# Interface mutations in a nanobody against a Mycoplasmatota ATPase

The target was an ATPase from Mycoplasmatota, possibly a single domain of it.

Target sequence: MKQTHLKIITPSGIFLETDTDLVTLRTTEGYKGCQHGQTPFVASLVADKLFVGSDKSADQKVFDIYNGIVYVELDNTTIFTDKITEVNTKFRYSDLKSTPKS

Starting nanobody, numbered sequentially rather than by an antibody scheme: QVQLQESGGGLVQPGGSLRLSCAASGFTFSRYYMSWVRQAPGEGREWVSGISSDGGTTDYADSVKGRFTIARDNVKNTLYLLMDSLKSDDTAVYYCAKAKYFIRGSGRGRYYSWGQGTQVTVSS

Modelled complex:
């Protein structure tokens, strides 16, 4: 499976760097998937979970991201954010659909 | 085929210095976070240092901060570790590793591949 190269950048430098099949994040226009070969776009992020790797990935990682901008290119996904923290429990995108907010 | 070949190890006295090199081939070196990881006899592998794909962000284990310097040359596809003020506790096999992912500040990482390692021995 082709992958996108993800960089998550904070003011103190690169926070995370990896190749992944999918990045799932919440934009001002709703949830978006970022993957290899996607038509390029730029979007503003809202505070929510950010998923690195699809739900099928054994190495999926989950973060709380609080703001930012995502730049999606054909082979690269770049995220700039002031604040991001790793979620140390297993958590999947499908869990968001089934869990009431509040 | 990913290939990582470490060199520059050897026997050195406490307080001495060594420069390790890792020649990389079989992948786009400039695209990946790279690390040095070491393993002392009878111990598990310990992350030592890492460097972002462009060289702009570096990180070090607390045990080597201020003594070790990581660097990369993306033209020559080479990773370096400059080791100063060596101690007996630094005795280990040092591995060059291509990161699958790295999260700065946590010391966590997963790796696609490793080199064969180069032995560093600090002994009086």
């Amino acid at each position: 499976m082709k992958q996108t190269h993800l960089k998550i950048i904070t003011p103190s430098g690169i926070f995370l760097e990896t190749d992944t099949d999918l990045v799932t994040l919440r934009t001002t226009e709703g949830y978006k998937g970022c993957q290899h070969g996607q038509t390029p776009f730029v979007a503003s992020l809202v505070a929510d979970k950010l998923f690195v790797g699809s739900d099928k990935s054994a190495d999926q990682k989950v973060f709380d991201i609080y703001n930012g901008i995502v730049y999606v290119e054909l082979d690269n996904t770049t995220i700039f954010t002031d604040k991001i923290t790793e979620v140390n429990t297993k958590f999947r995108y499908s869990d968001l659909k089934s869990t009431p907010k509040s | 085929q990913v290939q990582l070949q470490e060199s520059g190890g050897g026997l050195v006295q406490p307080g001495g210095s060594l420069r390790l090199s890792c020649a990389a081939s079989g992948f786009t070196f400039s695209r990946y976070y790279m690390s040095w990881v070491r393993q002392a006899p009878g111990e598990g592998r310990e992350w030592v240092s890492g460097i972002s794909s462009d060289g702009g962000t570096t990180d070090y284990a607390d045990s080597v901060k201020g003594r070790f310097t990581i660097a990369r040359d993306n033209v020559k596809n080479t990773l370096y570790l400059l080791m100063d003020s060596l101690k007996s506790d630094d005795t280990a096999v040092y591995y060059c590793a291509k990161a699958k992912y790295f999260i700065r500040g946590s010391g966590r990482g997963r790796y696609y591949s490793w080199g064969q390692g180069t032995q560093v021995t600090v002994s009086s």

All structures and binding effects described here were predicted by computation, and none was measured.

## CDR1 and the aromatic residues of CDR3

Round 1 introduced Y33->A in the binder's CDR1, where the tyrosine only grazed target E17. The variant ranked better than the starting design and became the incumbent, the design on which further mutations were made. Alanine was equally marginal to E17, but binder Y101 gained packing and hydrogen bonds with target D59, while binder Y32 left target D19 and binder K100 lost its salt bridge to D59. Removing the ring may have let the neighbouring loops settle differently.

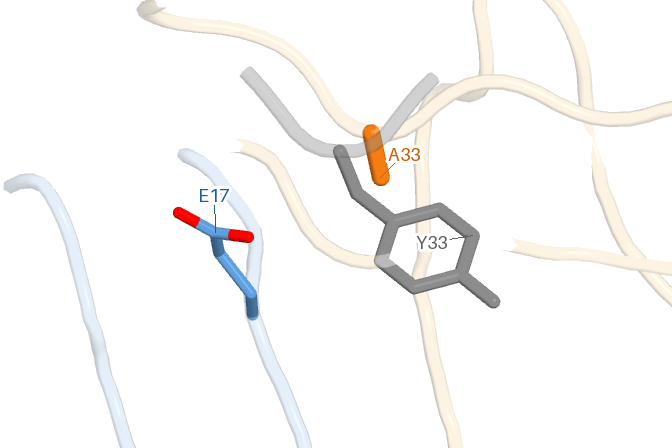
Y33->A beside target E17, with the old side chain in gray, the new one in orange and target residues in blue. Throughout, dashed lines are the polar contacts of just the one model drawn; some don't hold up in repeat predictions, and the text doesn't count them.

In round 2, F102->Y added a hydroxyl to a CDR3 residue that packed against target I14 and paired its backbone with that of target E17. It ranked worse than the incumbent. The backbone hydrogen bond survived but the I14 packing did not, suggesting that a polar tip suited this hydrophobic contact poorly.

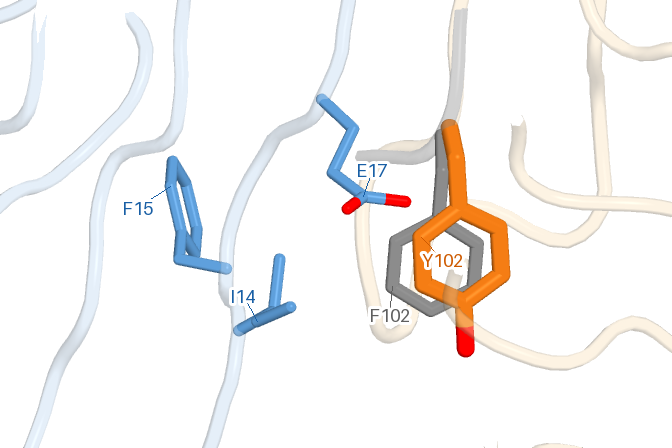
F102->Y with target I14, F15 and E17.

Round 3 tested R31->K in CDR1, where arginine lay at the fringe of target H5 and E17. This mutation ranked worse. Lysine rested against H5 and hydrogen-bonded to it through the backbone, while binder Y101 lost a hydrogen bond to target D59 and binder R104 came away from target S12. Those losses may have outweighed the local gain.

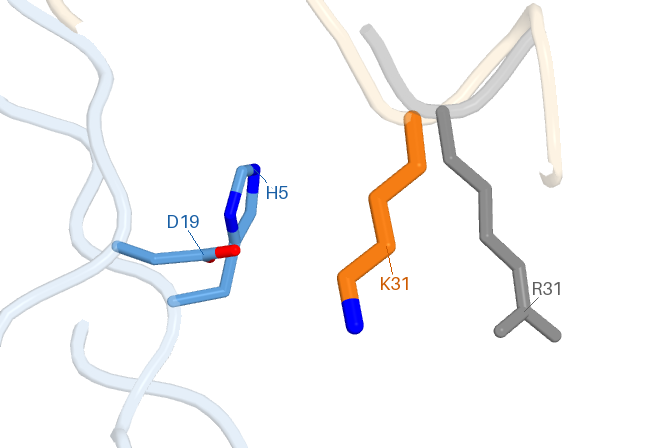
R31->K near target H5 and D19.

Round 4 brought Y112->D to a CDR3 position that only brushed target D19. The ranking was essentially unchanged, and the incumbent stayed. Aspartate made no lasting contact with the target, and although contacts shifted elsewhere in CDR1 and CDR3, the position appeared peripheral.

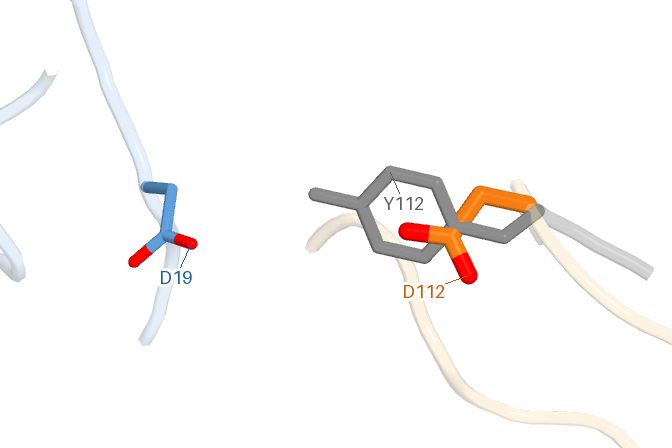
Y112->D beside target D19.

## CDR2 beside target K7, I14 and E17

Round 5 moved to CDR2 with D54->T, replacing an aspartate in faint contact with target I14. The variant ranked about level with the incumbent and was not kept. Threonine merely skimmed target K7, so the negative charge at this position seemed dispensable.

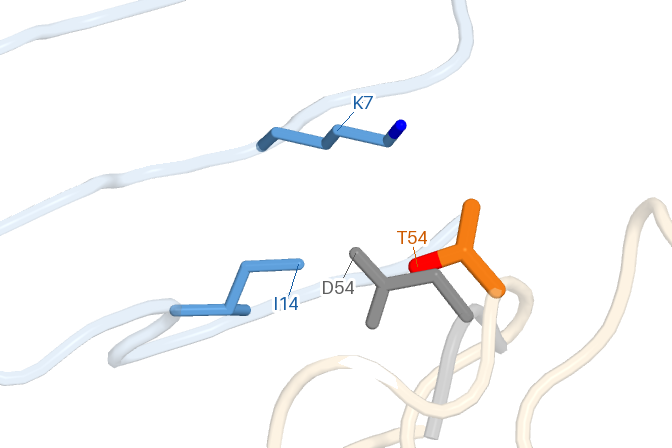
D54->T with target K7 and I14.

In round 6, T57->F replaced a threonine that packed against target I14 and hydrogen-bonded to its backbone. The design ranked far worse. No reliable bound arrangement was predicted, leaving no new contacts to interpret. Phenylalanine lacks the hydroxyl and is much larger, so a lost hydrogen bond and crowding were both plausible causes.

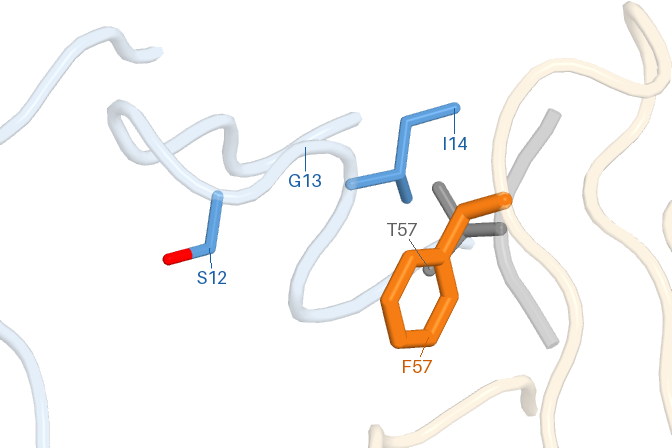
T57->F with target S12, G13 and I14.

Round 7 examined S53->H, at a serine that hydrogen-bonded to target E17 through both backbone and side chain. It ranked worse. Histidine preserved these bonds and added packing against target K7 and E17, so the contacts alone did not explain the decline. The ring may have been too bulky for the site.

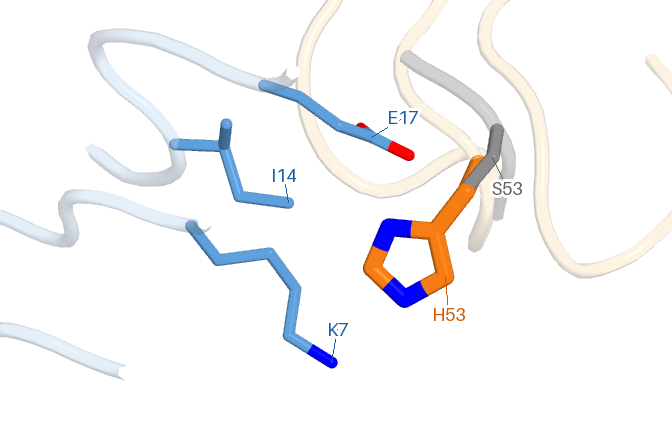
S53->H among target K7, I14 and E17.

The same E17-bonded serine was changed in round 8, by S53->F. This variant ranked far worse than the incumbent. Phenylalanine lay against target K7, I14 and E17 and retained the backbone hydrogen bond, but its side chain could not bond to the carboxylate. Together with histidine, it suggested that bulk was costly here, and more so without a hydrogen-bonding group.

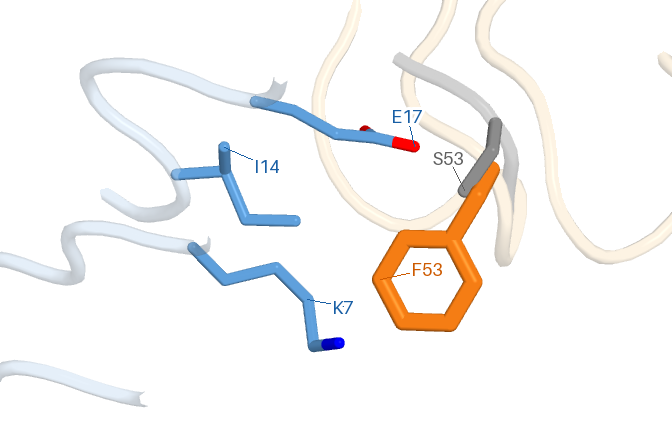
S53->F among target K7, I14 and E17.

## CDR3 along the target strand

Round 9 applied R104->V to a widely connected CDR3 residue. The arginine hydrogen-bonded to target T10 and to the backbone of target G13 and I14, packed against target S12 and F15, and paired its main chain with that of F15. The variant ranked about the same, leaving the incumbent in place. Valine kept only the pairing and packing with F15, which implied that arginine's other contacts brought little net benefit.

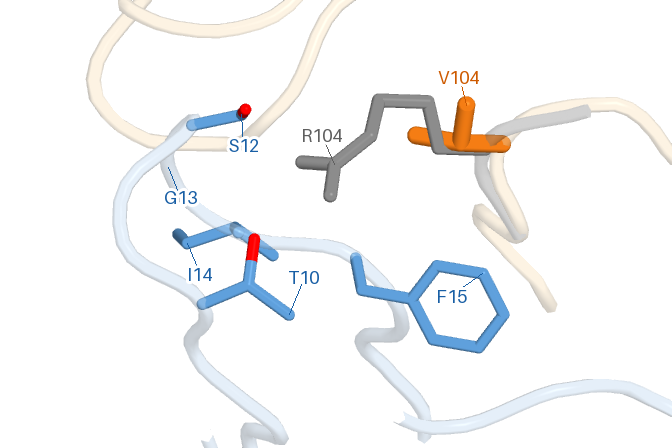
R104->V with target T10, S12, G13, I14 and F15.

Round 10 made R104->Y, again replacing the arginine that reached from target T10 to F15. The result ranked worse. Tyrosine maintained the backbone pairing, packed against target I14 and F15 and hydrogen-bonded to target E17, but binder Y101 lost its hold on target D59. The rigid ring may have displaced the loop in a way that compact valine and flexible arginine did not.

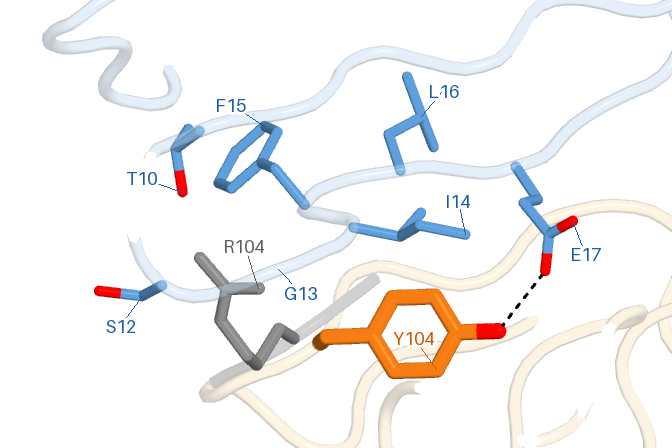
R104->Y with target T10 and the stretch from S12 to E17.

In round 11, I103->S altered an isoleucine nestled against target F15, L16, K61 and F63. Serine ranked worse. It still touched L16 and formed a hydrogen bond to the backbone of F15, but the remaining packing disappeared. A small polar side chain probably could not replace the burial of this largely hydrophobic patch.

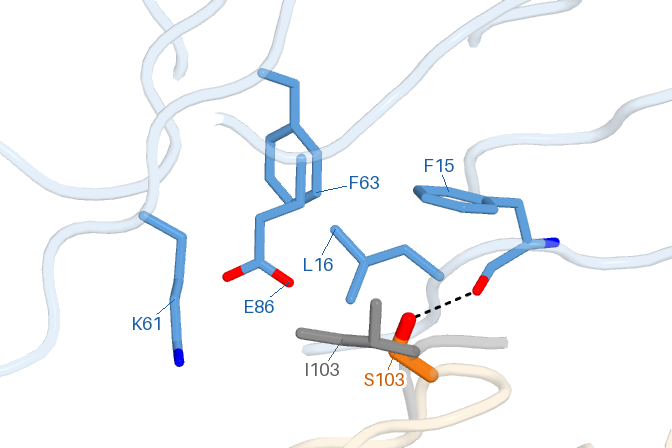
I103->S with target F15, L16, K61, F63 and E86.

Round 12 returned to the phenylalanine that leaned on target I14 and paired with the backbone of target E17, this time with F102->H. The mutation ranked worse. Histidine lost both the packing and the pairing, making only glancing contact with the target from I14 to E17. As with tyrosine, a more polar ring seemed a poor substitute.

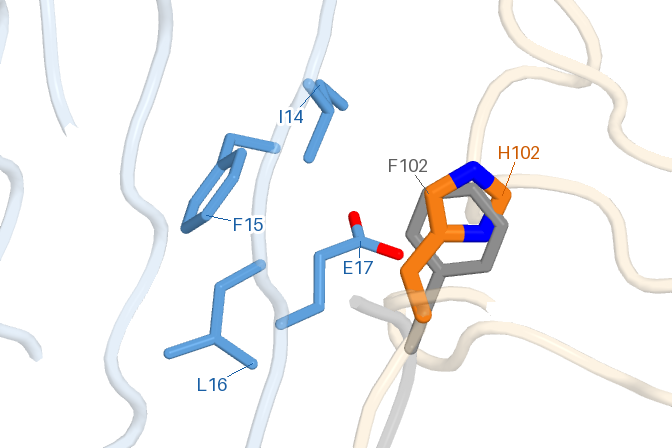
F102->H along target I14, F15, L16 and E17.

## CDR2 and CDR3 around the paired strand

Round 13 reversed a CDR2 charge with D54->R, where aspartate scarcely reached target I14. The design ranked worse. Arginine placed its positive charge near target K7, and repulsion would account for its being disfavoured where neutral threonine had been tolerated.

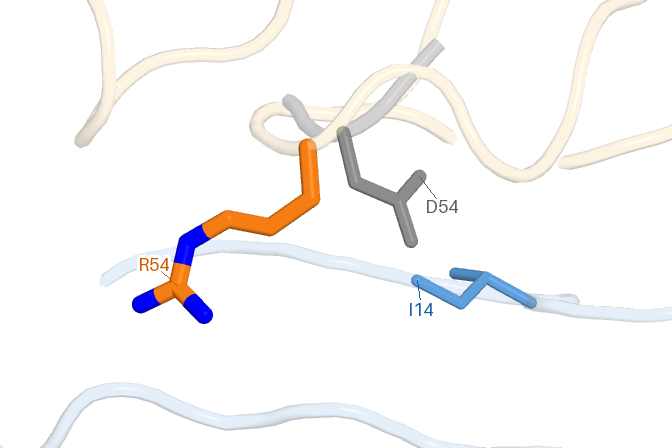
D54->R beside target I14.

In round 14, Y101->N removed a CDR3 tyrosine that packed against target T18, D59 and K61 and hydrogen-bonded to D59. The ranking hardly moved, and the incumbent was retained. Asparagine only grazed target E17, T18 and K61, while binder Y112 gained a hydrogen bond to target D19. Either that bond compensated, or the tyrosine's contacts were worth less than they appeared, which would weaken explanations resting on them.

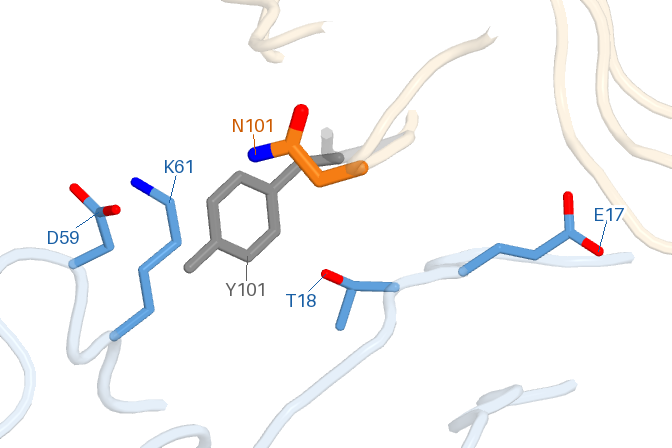
Y101->N with target E17, T18, D59 and K61.

Round 15 tested T57->R at the CDR2 threonine that held target I14 by packing and a hydrogen bond. It ranked far worse, and the complex could not be modelled with confidence. Since an aromatic and a charged replacement had fared alike, the likeliest common causes were their size and the loss of the threonine hydroxyl.

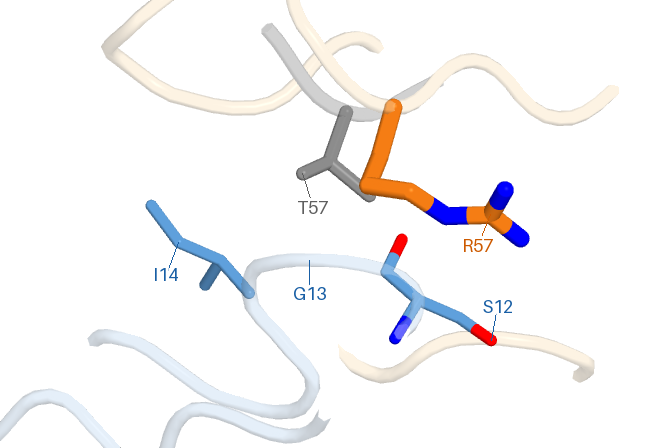
T57->R with target S12, G13 and I14.

Round 16 introduced R104->T at the CDR3 arginine that engaged target T10 and S12 through F15. The variant ranked on a par with the incumbent and was not carried forward. Like valine, threonine kept just the backbone pairing and packing with F15. Both residues are beta-branched and favour extended backbones, which may have suited a position alongside a target strand.

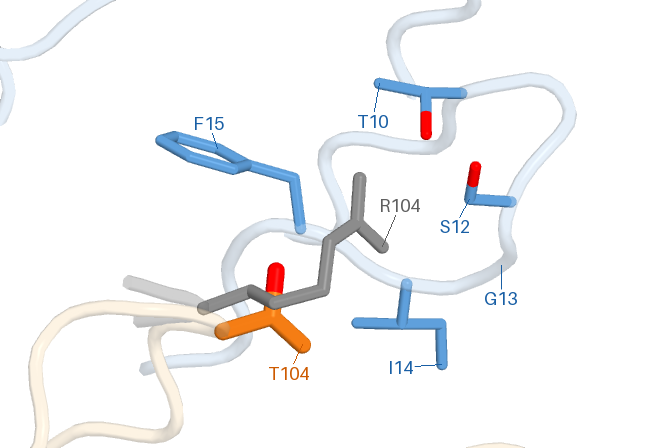
R104->T with target T10, S12, G13, I14 and F15.

## The target's charged patch and I14

In round 17, R110->E reversed the charge of a CDR3 arginine that lay against target D59 and formed a salt bridge with it. The design ranked better and became the incumbent, now carrying Y33->A + R110->E. Glutamate bridged to target K61 instead, and binder R108 gained a salt bridge to target E86. These pairings apparently outweighed the like charges that also came close, binder E110 near target D59 and binder R108 near target K61.

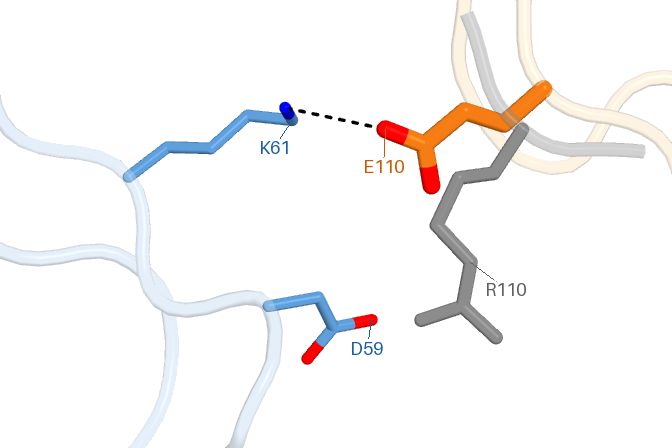
R110->E with target D59 and K61.

Round 18 made F102->V in this new incumbent, where phenylalanine still packed against target I14 and paired with the backbone of target E17. Valine ranked far worse. It kept the backbone hydrogen bond but no longer packed against I14. Every replacement at this position had lost that packing, pointing to a need for a large nonpolar ring. The contact alone was probably not the whole explanation, since it had also lapsed in rounds 4 and 14 without penalty.

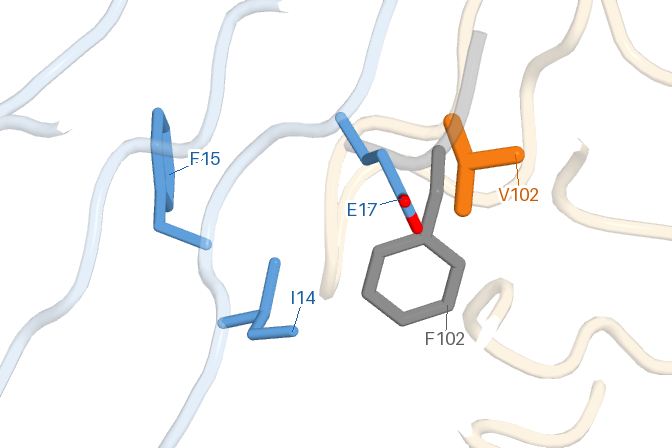
F102->V with target I14, F15 and E17.

Round 19 added a methyl group with S52->T, at a CDR2 serine that rested against target I14. The variant ranked better and replaced the incumbent. Threonine touched the same residue, while binder Y101 lost its packing with target T18 and its hydrogen bond to the backbone of target D59. The methyl may have filled space beside I14, although the contacts offered no clear explanation.

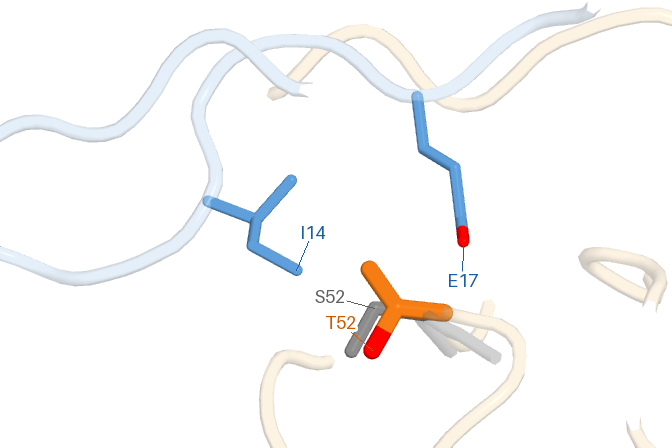
S52->T with target I14 and E17.

## The interface as a whole

The best design of the series carried Y33->A + S52->T + R110->E. It ranked far better than the starting nanobody, and its interface was predicted with confidence.

Final sequence: QVQLQESGGGLVQPGGSLRLSCAASGFTFSRYAMSWVRQAPGEGREWVSGITSDGGTTDYADSVKGRFTIARDNVKNTLYLLMDSLKSDDTAVYYCAKAKYFIRGSGRGEYYSWGQGTQVTVSS

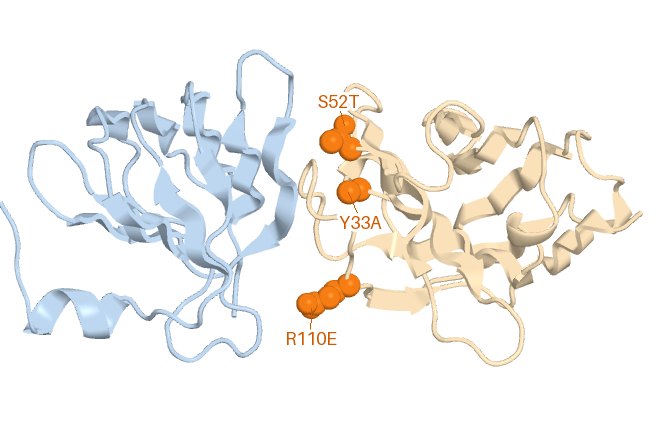
The whole final complex, with the target in pale blue, the binder in pale orange and the side chains that differ from the start as orange spheres.

The predictions favoured a binder whose CDR3 backbone ran along the target strand from I14 to T18, with binder F102 paired to target E17 and binder residue 104 to target F15. Along this stretch they preferred a nonpolar aromatic ring at 102, against target I14, and a hydrophobic isoleucine at 103, over target F15 and L16. Position 104 accepted arginine or a compact beta-branched residue, and position 101 tolerated asparagine in place of its ring.

In CDR2, the predictions favoured small hydroxyl-bearing side chains: threonines at 52 and 57 against target I14, and serine at 53 bonded to target E17. Toward the edges of the interface, they preferred alanine to tyrosine at binder position 33, and glutamate at 110 within reach of target K61.

The binder changes most strongly disfavoured were large residues at 57, phenylalanine at 53 and valine at 102. Predicted binding also suffered with histidine at 53, polar rings at 102, serine at 103, tyrosine at 104, lysine at 31 and a positive charge at 54 beside target K7.